# Editing a nanobody against HypA

The target was the hydrogenase maturation factor HypA from an unclassified Helicobacter.

Target sequence: MHEYSIASHLLSLCEENFEQALKDSAPSTLEKAYISKIVVSIGERSNIEPKLLESAFSILKVESACTKDSILELTKIPLSLKCKECGFTFHSTTSPLCPNCHSTNTDIVDGREIRLEKLEIEN

Starting nanobody, numbered sequentially along the chain: QVQLVESGGGLVQSGDSLRLSCTASGRISGFFRMGWYRQAPGKRRELVADIDFFGDPDYADSVKGRFTISRDNTKDTVYLQMNSLKPEDTAVYYCNALEFLRGGDYWGKGTQVTVSS

This is the structural model for those sequences.
Amino acid sequence: MHEYSIASHLLSLCEENFEQALKDSAPSTLEKAYISKIVVSIGERSNIEPKLLESAFSILKVESACTKDSILELTKIPLSLKCKECGFTFHSTTSPLCPNCHSTNTDIVDGREIRLEKLEIEN
Amino acid sequence: QVQLVESGGGLVQSGDSLRLSCTASGRISGFFRMGWYRQAPGKRRELVADIDFFGDPDYADSVKGRFTISRDNTKDTVYLQMNSLKPEDTAVYYCNALEFLRGGDYWGKGTQVTVSS
Repeated sequence: MHEYSIASHLLSLCEENFEQALKDSAPSTLEKAYISKIVVSIGERSNIEPKLLESAFSILKVESACTKDSILELTKIPLSLKCKECGFTFHSTTSPLCPNCHSTNTDIVDGREIRLEKLEIEN
Repeated sequence: QVQLVESGGGLVQSGDSLRLSCTASGRISGFFRMGWYRQAPGKRRELVADIDFFGDPDYADSVKGRFTISRDNTKDTVYLQMNSLKPEDTAVYYCNALEFLRGGDYWGKGTQVTVSS
């Protein structure tokens, strides 16, 4: 359910970006253009399941001509923490313990979002 | 252009409640995550609570059970109900909103919350 809503927003964003790219291009190059690859990064703590997003988008992408032949590539944004005591930034999946000063006083600073990184357009 | 406008801050006594509101203005495709950060004098800005588009909240340990976050997607508004306030809750509270997929990261100017002992 979450993933279907995300996939629907992704499709809309792909259509917007594709339309903008066409406005910036010579008309003769536009006749056969399509999105060939979509790169999305998913945060470790975004509450988004990558396999479900892939499945939802595989269904939705056929509804638009610009995305029907596209490949969705998913990458991970690791959970990133910053120590409040010493300022050290580190990745961890299991512990808030700072590897530099051994404090547990740390904040999450990345890994809670989803981002569209790249669209590849081919002719 | 997106602007975030906070309201509801003020001076209260320990044990009191406050409700913060933040409304986004401007036309965009929506916010994946909206929330509240706070910064006390001499401290770094810290997450207080946030809530995703589906209504799933996350809270800092220091406020669990006392604060409740909610959002109204039809108004692009996020709320923070702050109960059982303590002097350590004194800070400037900033609204934050993260745009779906585009990476737009927006911040309000902040609203002061002061809790006297």

All structures and outcomes here were predicted rather than measured, and real binding may differ.

## Trial 1: F54L

The edit F54L, in the binder's CDR2, gave a predicted loss. It replaced an aromatic ring with a smaller, branched hydrophobic side chain. Neither the starting nanobody nor this variant could be placed reliably on HypA, so no contact could account for the difference. The starting design remained the parent sequence.

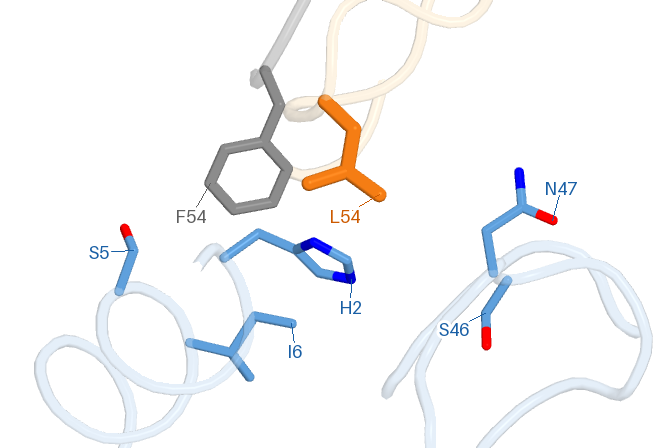
F54L near target H2, S5, I6, S46 and N47, with the old side chain in gray, the new one in orange and the target's residues in blue. The close-ups each come from a single predicted structure, whose polar contacts are dashed; a bond that most other predictions lack is treated as absent in the text.

## Trial 2: F100E and R102Y

With F100E and R102Y in CDR3, predicted affinity was lower. The pair exchanged a hydrophobic ring for an acid and a positive charge for a ring, making the loop more negative. The binding mode stayed uncertain, and both edits were dropped.

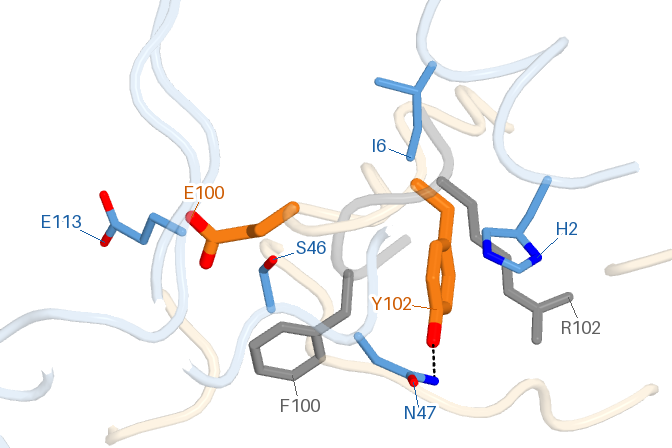
F100E and R102Y near target H2, I6, S46, N47 and E113, with the old binder overlaid on the new pose.

## Trial 3: S29Y and L101E

Combining S29Y in CDR1 with L101E in CDR3 was predicted to be harmful. The first added bulk, and the second put a charge in place of a hydrophobic side chain. Burying a charge is generally costly, but without a dependable structure there was no telling whether that happened here.

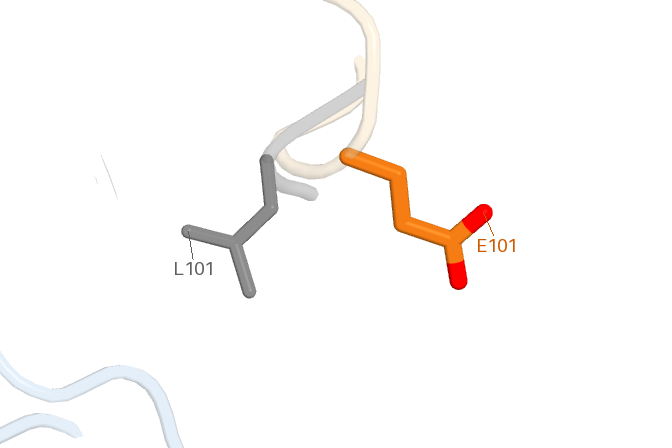
L101E, with the old binder overlaid on the new pose and no target residue within drawing range.

## Trial 4: F32I and L98M

F32I in CDR1 and L98M in CDR3 were together predicted to destabilize the complex. Both positions stayed hydrophobic while changing shape. No trustworthy interface emerged to explain the result, and the parent sequence was kept.

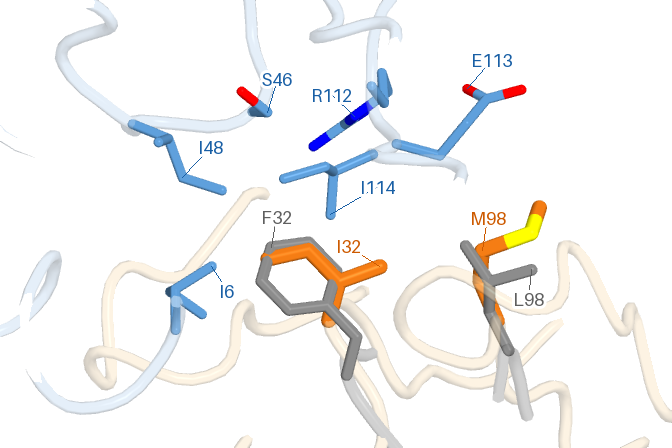
F32I and L98M with target I6, S46, I48, R112, E113 and I114.

## Trial 5: F32D and R102K

The pair F32D and R102K produced a predicted loss. Lysine preserved the positive charge in CDR3, while aspartate replaced a large CDR1 ring with a short acid. F32D was the more drastic change chemically, but the two effects could not be separated, and the placement remained unsettled.

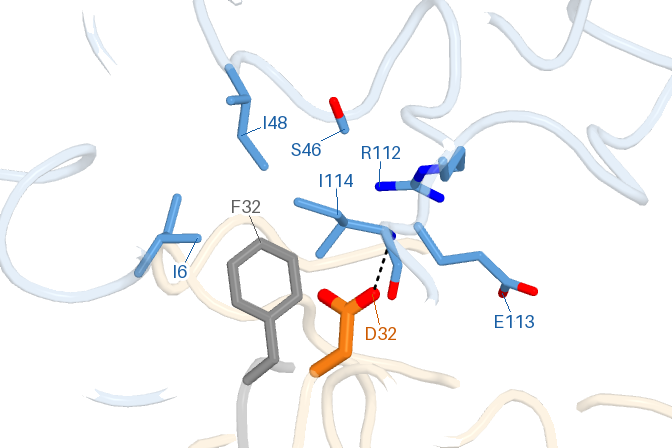
F32D with target I6, S46, I48, R112, E113 and I114.

## Trial 6: F32D and L101I

When F32D was paired with L101I, predicted affinity fell below that of the parent sequence. Isoleucine matches leucine in size but branches closer to the backbone. There were again no reliable contacts to interpret.

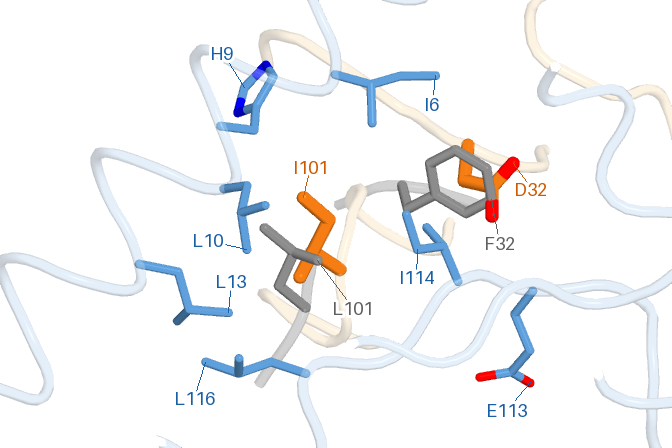
L101I and F32D with target I6, H9, L10, L13, E113, I114 and L116.

## Trial 7: D50G

The single edit D50G, at the start of CDR2, was predicted to be harmful. Glycine removed a negative charge and allowed the backbone more freedom. Either might have mattered, but the uncertain structure could not distinguish them, and D50 stayed.

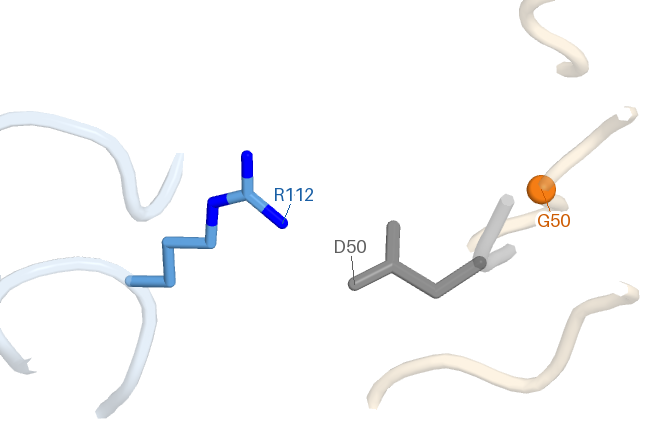
D50G with target R112.

## Trial 8: F32L and L101M

A predicted loss followed F32L and L101M. The edits shrank a CDR1 side chain and made a CDR3 side chain more flexible. As in trial 4, keeping both positions hydrophobic did not yield a well-defined complex.

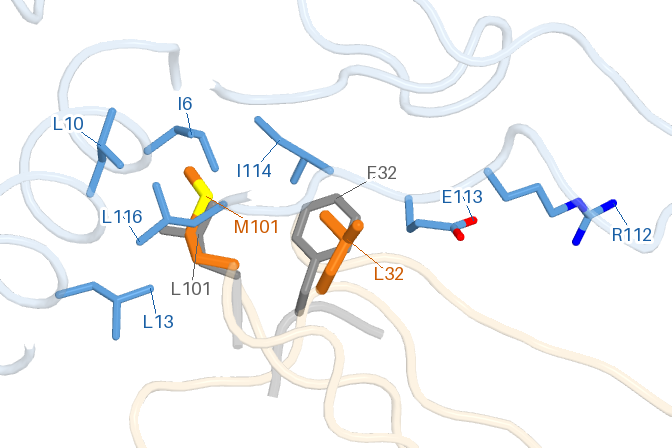
L101M and F32L with target I6, L10, L13, R112, E113, I114 and L116.

## Trial 9: F32M and R33P

The neighboring CDR1 edits F32M and R33P were predicted to destabilize the complex. Methionine took the place of the ring, while proline removed a positive charge and constrained the backbone. The nanobody's position was too uncertain to suggest a cause.

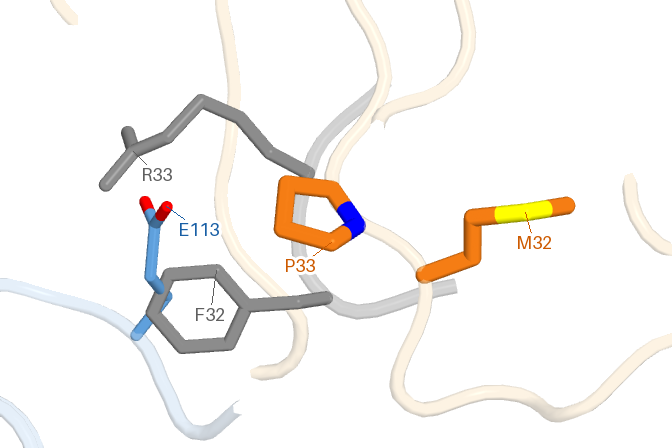
F32M and R33P near target E113, with the old binder overlaid on the new pose.

## Trial 10: F32D and F54M

For F32D with F54M, predicted affinity was lower. This removed an aromatic ring from both CDR1 and CDR2, and no clear binding mode appeared. Every variant containing F32D had fared worse, though each had carried a second edit. The starting design was still the parent sequence.

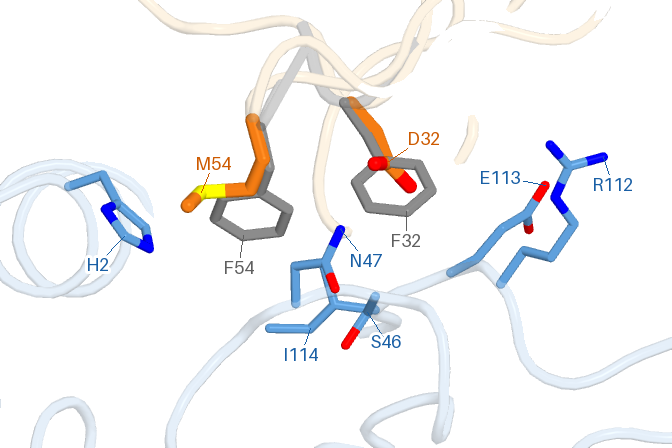
F54M and F32D with target H2, S46, N47, R112, E113 and I114.

## Trial 11: F53Y and L101F

F53Y in CDR2 and L101F in CDR3 were together predicted to stabilize the complex. Where the parent sequence had offered no reliable contacts, a defined interface now appeared. The binder's Y53 lay against S5 and H9 on the target's N-terminal helix. Its F101 nestled between I6, H9, L10 and L13 of that helix and the strand residues V40, I114, R115 and L116.

The backbone of F101 also hydrogen-bonded to the backbones of target I114 and L116, much as neighboring strands pair in a sheet. A large ring plausibly filled this mostly hydrophobic groove better than leucine or the other side chains tried there. F101 had the more extensive contacts, but neither edit was tested alone. Both entered the parent sequence.

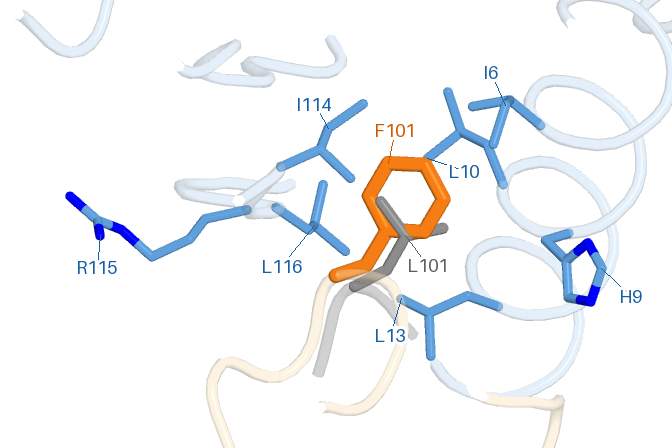
L101F with target I6, H9, L10, L13, I114, R115 and L116.

## Trial 12: F100M

The CDR3 edit F100M brought a large predicted gain. Methionine touched the same target residues as phenylalanine had, I6 and H9, so the list of direct partners did not explain it.

The differences lay elsewhere. Binder R27 formed a salt bridge with target E16, binder F32 reached target R112, and binder Y53 traded its packing on target H9 for I6. A slimmer, flexible side chain may have let the nanobody settle more comfortably against the helix. M100 was carried forward.

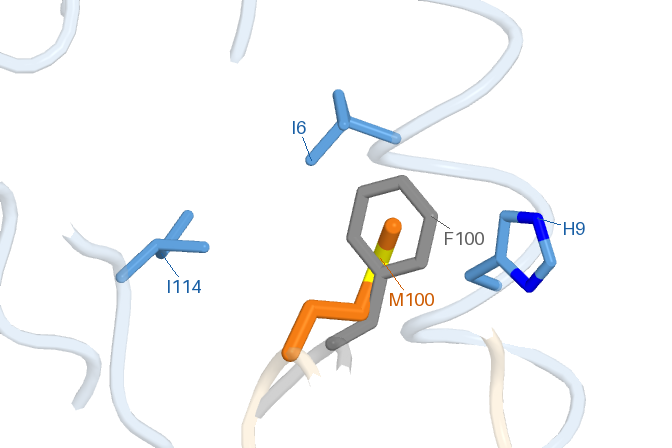
F100M with target I6, H9 and I114.

## Trial 13: D52N and F54M

With D52N and F54M in CDR2, predicted affinity was higher. Binder D52 had hydrogen-bonded to target N47, whereas N52 bonded to the backbone of target S46 in the same loop. Unlike aspartate, asparagine can donate hydrogen bonds as well as accept them, which may have suited this spot. Binder M54 kept the ring's contacts with target H2, N47 and I48 but gave up I6.

Elsewhere, binder R33 gained a salt bridge to target E113, and binder D56 came to rest against target N47. Binder F32 lost touch with target I6 and R112, and Y53 lost a hydrogen bond to target H9. F54M had been part of a losing pair in trial 10, so its value could depend on context, or D52N could have supplied the benefit. Both edits were kept.

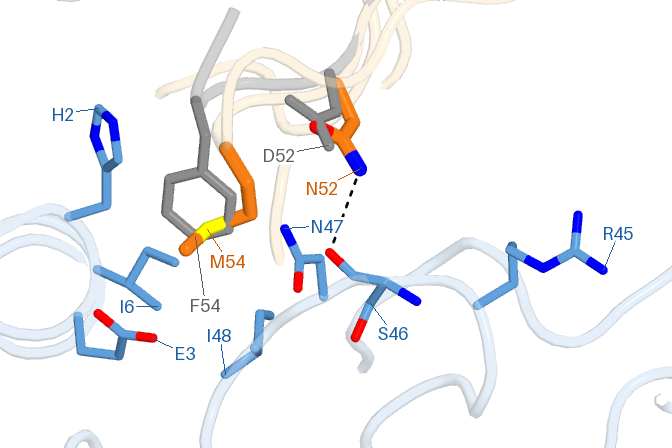
F54M and D52N with target H2, E3, I6, R45, S46, N47 and I48.

## Trial 14: M100F

The reversion M100F was predicted to destabilize the complex greatly. The ring still met target I6 and H9, and binder F101 picked up target R115. However, binder R27 lost its salt bridge to target E16, and binder R102 came away from target L13.

This mirrored trial 12 on a different background, supporting the inference that the shape of residue 100 affected how the surrounding loops sat. The parent sequence retained methionine.

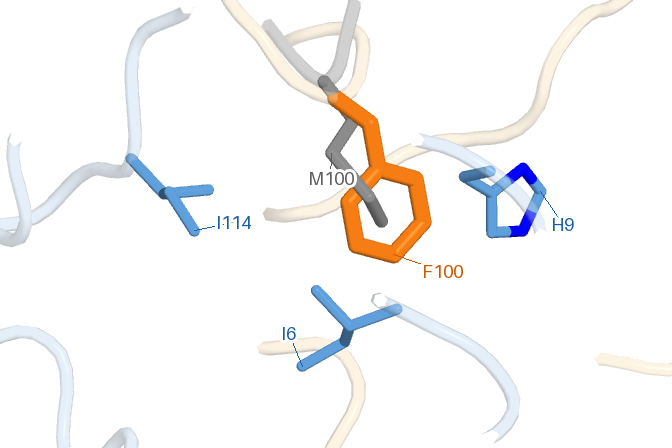
M100F with target I6, H9 and I114.

## Trial 15: F32R and M54K

Together, F32R in CDR1 and M54K in CDR2 caused a large predicted loss. Binder F32 had rested on target S46, I48, E113 and I114, and M54 on target H2, N47 and I48. After the edits, the complex could no longer be modelled with confidence.

Both positions had covered target I48, so placing charges over this hydrophobic residue was a plausible cause. The damage could not be assigned to either edit, and neither was kept.

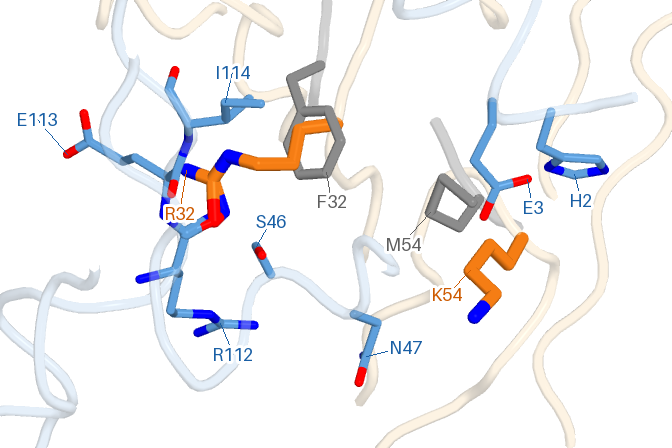
F32R and M54K with target H2, E3, S46, N47, R112, E113 and I114.

## Trial 16: R27F

Predicted affinity was far lower with R27F in CDR1. Arginine had formed a salt bridge with target E16, whereas phenylalanine found no stable partner, and the nanobody shifted. Binder F31 now met target S5 and H9, and binder Y37 hydrogen-bonded to target R112, but binder F32 lost target S46, I48 and E113. The salt bridge had probably helped hold the nanobody's orientation, and the new contacts did not make up for the shift. The edit was discarded.

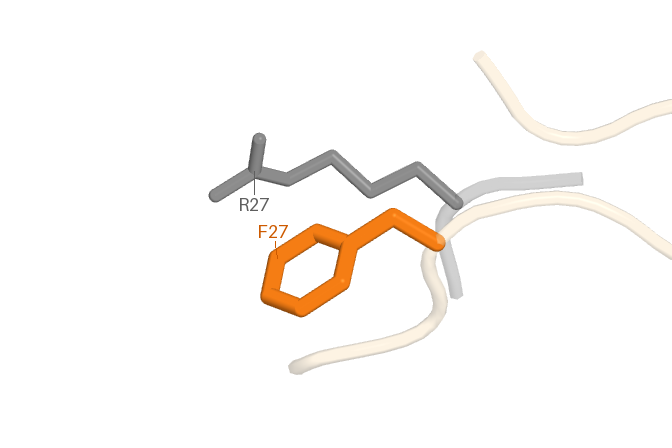
R27F, with the old binder overlaid on the new pose and no target residue near enough to draw.

## What the predictions favored

The best design came from trial 13 and carried D52N, F53Y, F54M, F100M and L101F. It had a confidently modelled interface and far higher predicted affinity than the start.

Final sequence: QVQLVESGGGLVQSGDSLRLSCTASGRISGFFRMGWYRQAPGKRRELVADINYMGDPDYADSVKGRFTISRDNTKDTVYLQMNSLKPEDTAVYYCNALEMFRGGDYWGKGTQVTVSS

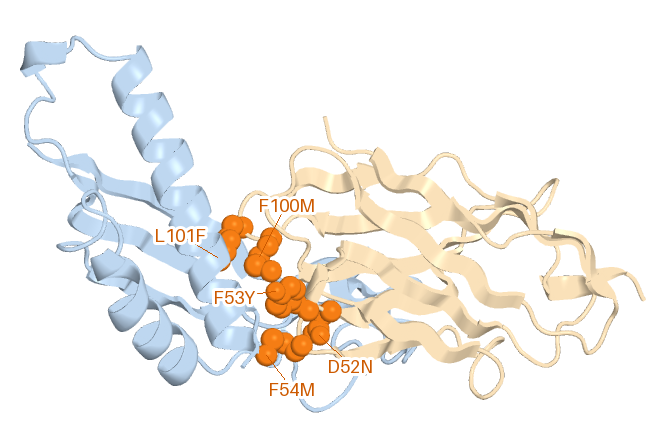
The final complex, with the target in pale blue, the binder in pale orange and side chains that differ from the start as orange spheres.

The predictions favored a large hydrophobic ring at binder position 101, filling the groove between HypA's N-terminal helix and strands while its backbone paired with target I114 and L116. Beside it, flexible methionine at position 100 was strongly preferred to phenylalanine. Binder Y53 lay along the helix, F32 and M54 covered target I48, and N52 and D56 hydrogen-bonded to target S46 and N47. Support for the individual side chains at 32, 52, 53, 54 and 101 was less direct, since most edits there came in pairs.

Complementary charges surrounded this core. Binder R27 and R102 paired with target E16, binder R33 with target E113 despite lying close to the like-charged R112, and binder D50 with target R112. The predictions argued against removing the charge at 27 or 50, restoring the ring at 100, or putting charges at the packing positions 32 and 54. Every variant that replaced F32 also fared worse, although always alongside another edit.